# Side-chain chemistry between a minibinder and a SecY-interacting protein

A protein surface that mixes nonpolar, polar and charged groups poses an awkward problem: a binder must displace water from it while replacing the hydrogen bonds that water supplied. Here that surface belonged to a SecY-interacting protein from Oceanospirillales, and the binder was a 63-residue miniprotein with three helices. All structures and binding outcomes were computed, and none was measured.

Target sequence: MNASRSDLISALQQFHRRHFQSYQQQHHQPPTVEHDSDWPSPCEQGEVKNGETAHWQPVPCEPPLDFANIEQALELELHPDIKTYFGSFFCANLAAQASDGKLELLFPWSPEDFERLQENMLGHVWMKRQLRQQETVFFAVTDIDDVILSVVNSTGEIWAEKVGKKPHRKIAGSMTEFITSLEPVV

Starting binder: MKTKGMSLEEILELFDREEEIALAEAGDRSVDDVIVSAYATLDEDHPLKQLDPIRDVYAKLLE

Predicted structure:
């Protein structure tokens, strides 16, 4: 698994760089966010007031973010790709183009946002269990109907699903494969 | 429904309680709809609720 983890981190870093480069080329400045003083992030650069524009870049999590609490609460071992994807970087959500549509990749913006993300992950897994469906963890929203993209916990496969329904379409064999196939949208 | 300051275990207990309440009040709704409705009482800041393609699904689940 160390090689698999290293490949996914590399794929994420390459996507971050392509997004940054495309954004600069198209917008003639580094990526921006509107600063929200209720949600500060290590990703933001410079000192800005609430509502002002800040530049930002992804920040490696060193050490990686810890999933022990959610794994204990759920009595479930999360797939290594889920932990690598959500635990390796603080980042803004990133728009992307896949072969069959546009999507927005979700990431933790800050340590506080990671807490909220864990609660959302908990609720989704709880729902899948109550519905007697395979446990999945969502990581992206799409522009196609009410479709989200999820990792199937037992296999690491990437699937599309509608909220409350079983996954209906396999998208990729792994997160690394999926991330590598994406183009940034800026 | 607000979960700030709760442990993850406490949040799971809250989900179970919301499901029990929803089942007791279900009327002619299916069990699956009731379970999804209980999930939909999650934090309004849930990422799935923040995006237009998903927002209407969550709003419907709370009706």
């Amino acid at each position: 698994m160390n090689a698999s983890r290293s490949d996914l981190i590399s794929a994420l870093q390459q996507f971050h760089r392509r997004h940054f480069q495309s954004y600069q080329q198209q917008h003639h400045q580094p990526p921006t966010v509107e600063h929200d003083s209720d949600w500060p992030s290590p990703c933001e650069q410079g000192e800005v007031k609430n509502g002002e524009t800040a530049h930002w870049q992804p920040v490696p999590c060193e050490p990686p973010l810890d999933f022990a609490n959610i794994e204990q609460a759920l009595e479930l071992e999360l797939h290594p790709d889920i932990k690598t994807y959500f635990g390796s970087f603080f980042c803004a959500n990133l728009a992307a183009q896949a072969s069959d549509g546009k999507l927005e990749l979700l990431f933790p913006w800050s340590p506080e946002d990671f807490e909220r993300l864990q609660e959302n992950m908990l609720g989704h897994v709880w729902m899948k269990r109550q519905l007697r469906q395979q446990e999945t963890v969502f990581f992206a929203v799409t522009d196609i109907d009410d479709v989200i993209l999820s990792v199937v916990n037992s296999t690491g496969e990437i699937w599309a699903e509608k909220v409350g329904k079983k996954p209906h379409r396999k998208i990729a064999g792994s997160m690394t494969e999926f991330i590598t196939s994406l183009e940034p949208v800026v | 429904m607000k979960t700030k300051g709760m442990s993850l275990e406490e949040i799971l207990e809250l989900f179970d309680r919301e499901e029990e309440i929803a089942l007791a009040e279900a009327g002619d709704r299916s069990v699956d709809d009731v379970i999804v409705s209980a999930y939909a009482t999650l934090d309004e800041d849930h990422p799935l609720k923040q995006l237009d393609p998903i927002r209407d699904v969550y709003a419907k689940l709370l009706e």

Each round placed mutations on the running best, initially the starting binder, which had no reliably modelled position on the target.

## Around binder helix 1

In round 1, with F15Y+E19L+D32F present, the binder's predicted hold on the target stayed about the same. Two acidic side chains became hydrophobic and the ring at 15 gained a hydroxyl, but the placement remained too uncertain to interpret. The start was kept.

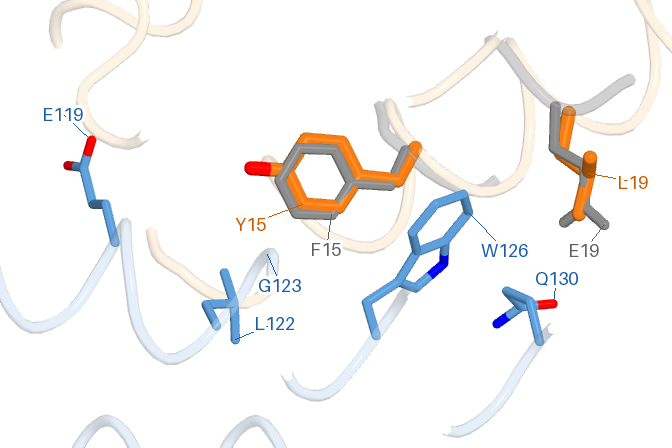
F15Y and E19L near target L122, W126 and Q130, with old side chains gray, new ones orange and target residues blue. Only one of the repeated predictions is pictured each time, with dashes for its possible hydrogen bonds; the text goes by what most predictions agree on, which may be fewer bonds.

Round 2 modelled F15L alone, and it appeared to impair binding. Leucine offers less nonpolar surface than phenylalanine, but there were no trustworthy contacts to show whether that mattered.

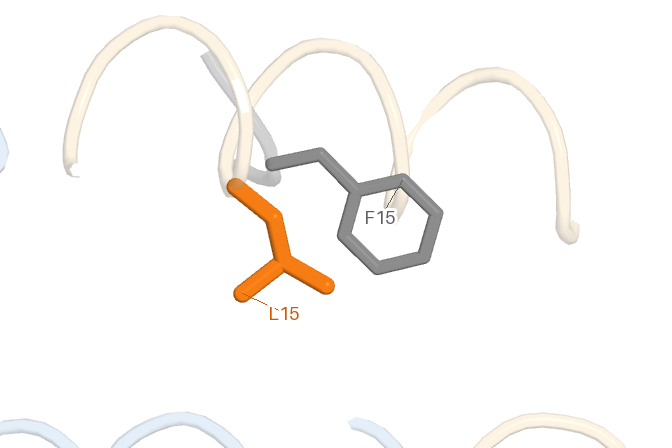
F15L, with the old binder laid onto the new pose.

For L12I+F15W, in round 3, the computed consequence was a loss of binding. Both positions stayed hydrophobic while changing shape. With the binder still unsettled, neither change could be singled out.

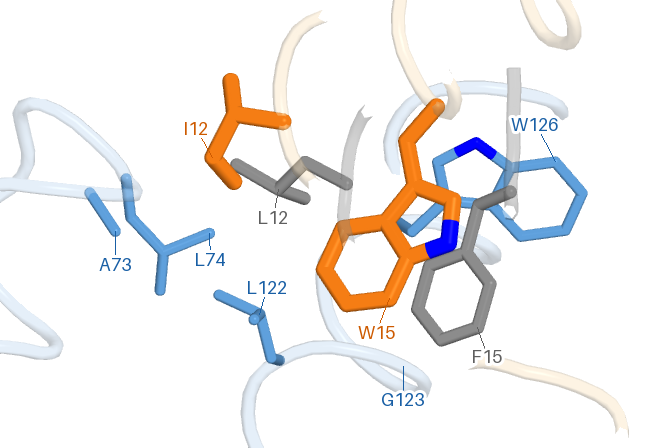
F15W and L12I near target A73, L74, L122 and W126.

With F15L+H46N, in round 4, the binder was expected to bind less tightly. Adding a loop asparagine did not rescue F15L, and no dependable complex emerged. The start remained the running best.

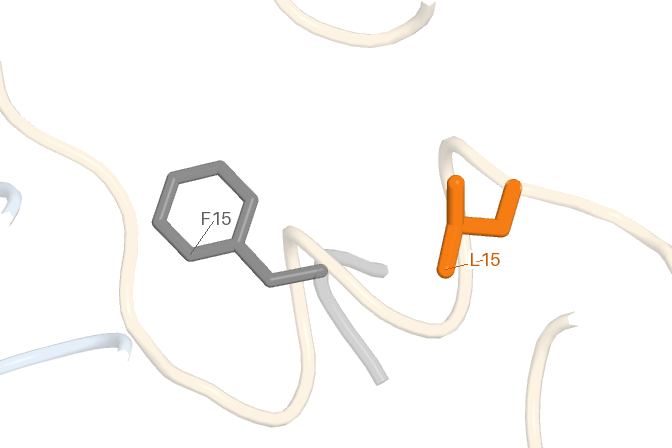
F15L, with the earlier binder superposed on the variant's pose.

## The helical faces and the connecting loop

What E19L+I54Y produced in round 5 was tighter predicted binding, and the binder now took a definite position. Its L19 lay against target W126 and Q130, where a leucine plausibly suited the indole better than a carboxylate had. On helix 3, Y54 hydrogen-bonded to target H124 and packed among H124, M127, F138 and V163, making use of both a polar tip and a broad ring. E19L had brought no gain in round 1, which pointed toward the tyrosine, although different companions clouded that comparison. Both mutations were carried forward.

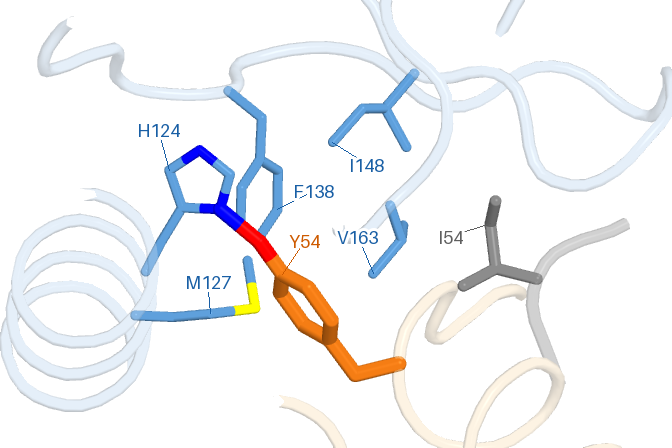
I54Y among target H124, M127, F138 and V163, with the old binder laid onto the new pose.

Once L8S+I35Y+H46L was introduced in round 6, the predicted hold loosened. In the running best, binder L8 had rested on target N69, I70 and L122, binder I35 on target Q130 and L131, and binder H46 on target R116. The variant could no longer be placed reliably. Losing the leucine's nonpolar bulk was one plausible cause.

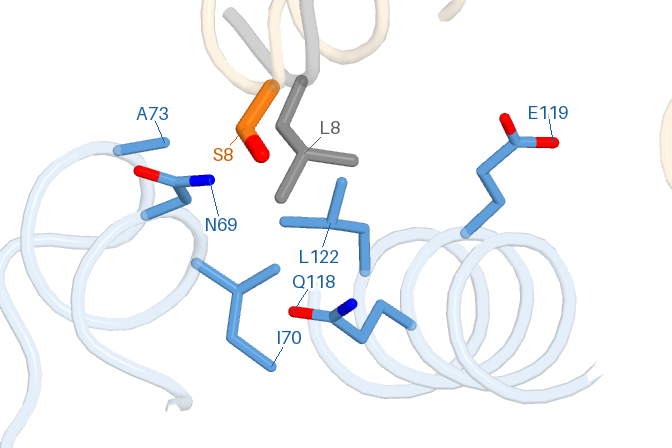
L8S beside target N69, I70 and L122.

Round 7 modelled D16R+L48Y, which appeared to weaken binding. Binder D16 had hydrogen-bonded to target W126, and loop residue L48 had touched target W109, but the variant had no clear docking position. Arginine cannot accept an indole hydrogen bond as aspartate can, and tyrosine may have crowded the loop. The pair was dropped.

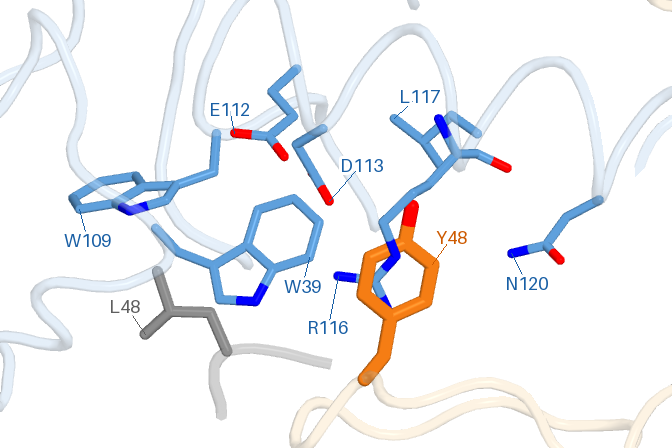
L48Y near target W109, R116 and L117, with the variant laid onto the earlier pose.

Round 8 brought D43L+P53V and a large computed gain in binding. On helix 2, D43 had made no lasting contact, and L43 only grazed target N120. On helix 3, V53 kept the proline's contact with target V141 and also reached L106. Replacing proline restores a backbone NH, and removing a charge can ease burial, so either might have helped. The binder also shifted on the target, so the benefit need not have been local. This became the running best.

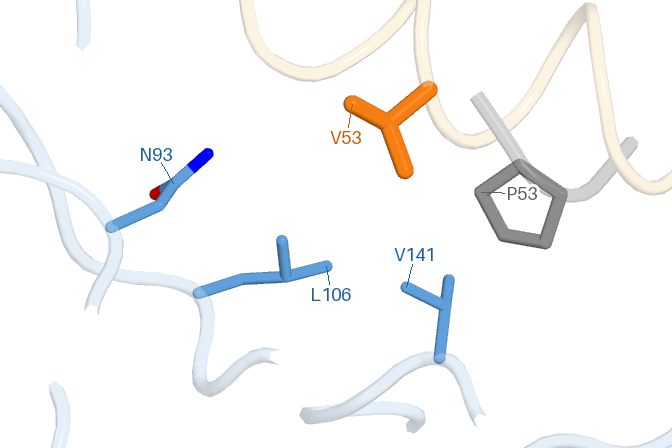
P53V near target N93, L106 and V141, with the old binder laid onto the new pose.

With L8N+D16N+I35K, in round 9, the binder was expected to bind far less tightly. Binder L8 had covered target N69, I70, E119 and L122, whereas asparagine packed only against L122 and hydrogen-bonded to N69. Binder N16 preserved the bond to target W126. Binder K35 stayed against target Q130 and L131, adding a bond to the Q130 backbone. The new hydrogen bonds apparently did not repay putting polar groups where hydrocarbon had been.

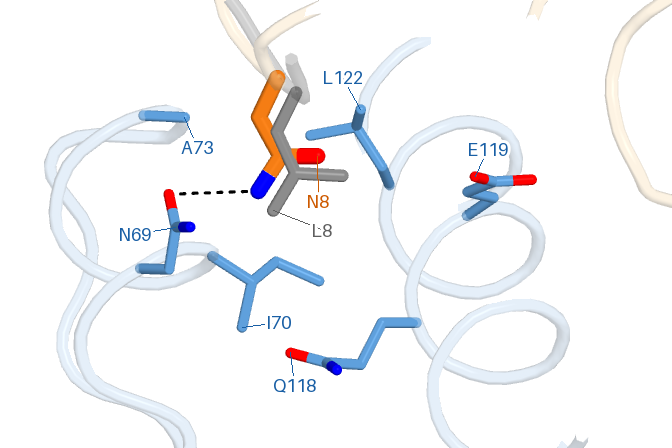
L8N beside target N69, I70, E119 and L122.

With H46W in place in round 10, the predicted hold was essentially unchanged. The loop histidine's hydrogen bond to target E119 gave way to packing against the same residue. Elsewhere, binder Q50 met target D113, while binder V57 left target I148. These exchanges may have cancelled, and the mutation was not kept.

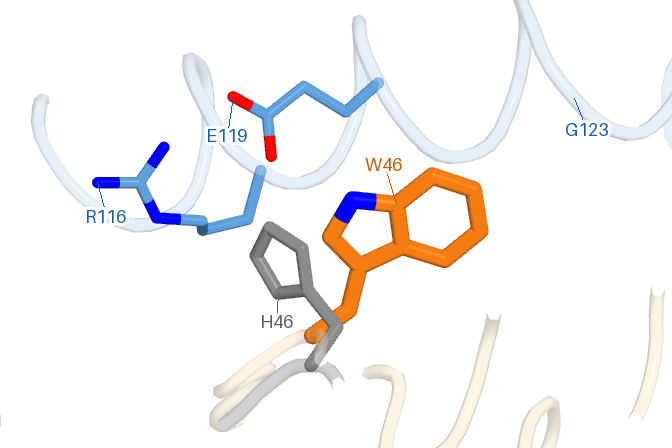
H46W near target R116, E119 and G123.

Round 11 modelled Y39Q, and it appeared to impair binding. The helix 2 tyrosine had hydrogen-bonded to the target backbone at N120 and H124 while lying across G123, H124 and M127. Glutamine touched target G123, W126 and M127 but made neither bond. Binder L12 and L43 gained packing on target L74 and N120, respectively, and binder V57 lost target I148. The rigid ring probably covered the surface left open by the glycine while holding its hydroxyl in position. Tyrosine stayed.

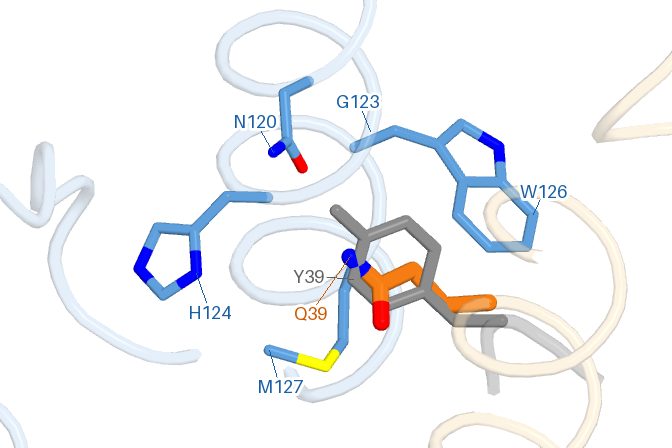
Y39Q against target N120, G123, H124 and M127.

What L51F produced in round 12 was tighter predicted binding. The helix 3 leucine had scarcely reached target N120, whereas phenylalanine settled against target L106, L117 and F138, suggesting that it filled hydrophobic space the smaller residue had missed. Binder Y54 gained target I148 and binder V57 gained target D146, although binder Y58 lost its hydrogen bond to target H124. L51F joined the running best.

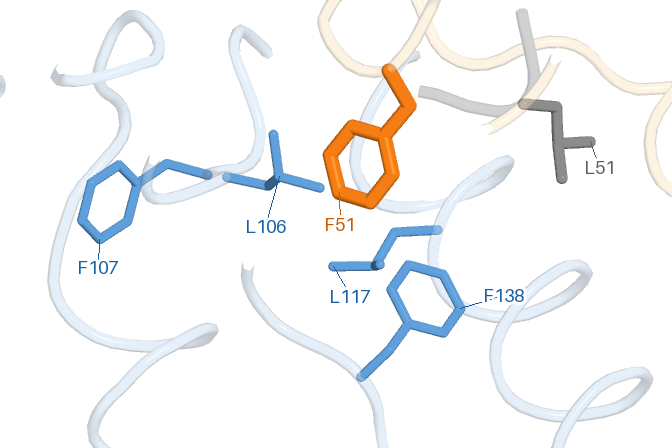
L51F among target L106, F107, L117 and F138, with the old binder laid onto the new pose.

## Target W126 and the surface facing the loop

Given F15E+D32M in round 13, the predicted hold loosened sharply. Binder F15 had leaned on target W126 and binder D32 on target L131, and the variant had no dependable placement. A carboxylate against the indole seemed the likelier problem, though the methionine was not tested separately.

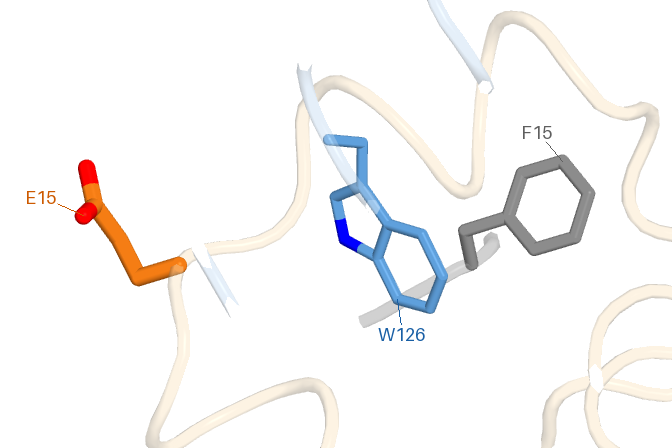
F15E beside target W126, with the variant laid onto the earlier pose.

Round 14 modelled F15Q+K49A, which appeared to impair binding severely. Binder Q15 still touched target W126, but with a more polar side chain. In the loop, K49 had formed a salt bridge with target D36, packed against W39 and W109, and bonded through its backbone to D113. Alanine retained only the W39 contact. Binder Y58 regained its bond to target H124, while binder F51 lost target F138. Lysine's long stem and charged tip looked well matched to that corner, but either mutation could have contributed, and neither was kept.

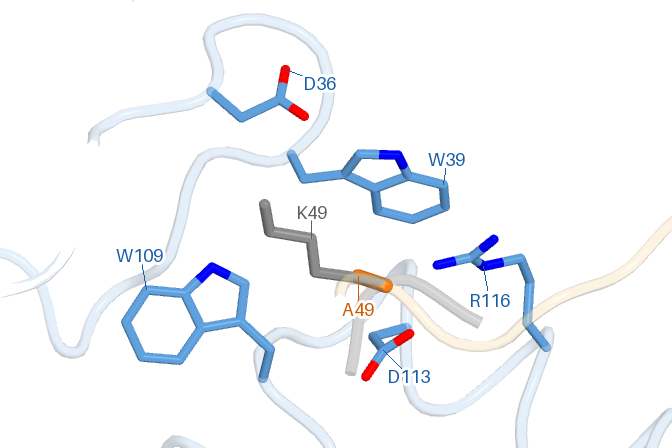
K49A near target D36, W39, W109 and D113.

For F15L+H46N+L48S, in round 15, the computed consequence was a large gain in binding. Binder L15 maintained the packing on target W126. Binder N46 gave up the histidine's hydrogen bond to target E119 and only brushed R116 and E119. Binder S48 kept target R116 but released L117 and N120, and binder F51 lost target F138. Meanwhile, binder P47 and Q50 gained backbone hydrogen bonds to target R116 and D113, respectively, so smaller side chains may have let the loop's main chain seat better. F15L+H46N had fared worse in round 4, but on a different background, so the credit could not go to L48S alone. All three were kept.

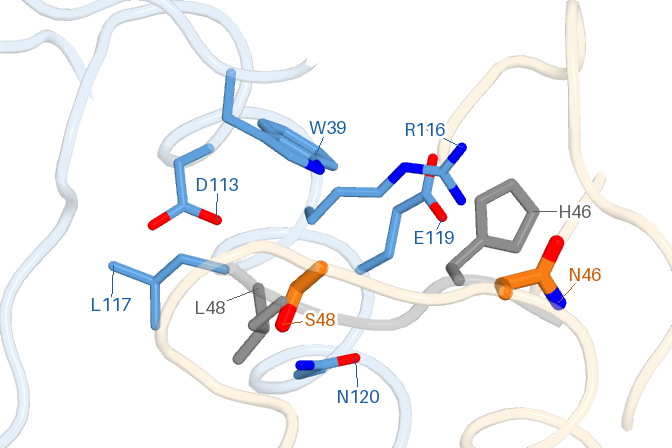
L48S and H46N near target D113, R116, L117 and E119.

## The interface as a whole

The round 15 design was the best overall, with far stronger predicted binding than the start. It carried F15L+E19L+D43L+H46N+L48S+L51F+P53V+I54Y.

Final binder: MKTKGMSLEEILELLDRELEIALAEAGDRSVDDVIVSAYATLLEDNPSKQFDVYRDVYAKLLE

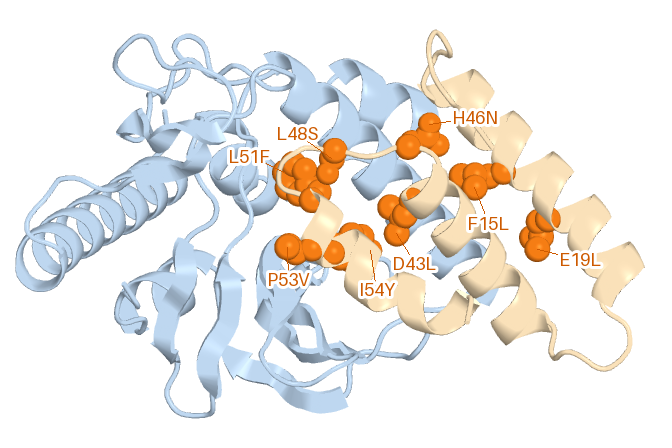
The final complex, with the target pale blue, the binder pale orange and side chains that differ from the start as orange spheres.

On binder helix 1, the predictions favored a hydrophobic face at 8, 12, 15 and 19, running from target I70 and L122 to W126, with a hydrogen-bond acceptor at 16. Whether leucine or phenylalanine served at 15 depended on context. On helix 2, they favored tyrosine at 39 to reach the target backbone, flanked by aliphatic residues at 35 and 43. On helix 3, they favored phenylalanine at 51 against target L106 and L117, valine at 53, and tyrosine at 54 to pair with target H124. In the loop, they favored lysine at 49 beside target D36, with small polar residues at 46 and 48.

They disfavored losing the tyrosine at binder position 39, along with combinations that made 8, 15 or 35 strongly polar, paired arginine at 16 with tyrosine at 48, or shortened K49. The preferences at 39 and 51 were the best supported, since each rested on a single mutation in a well-defined modelled complex.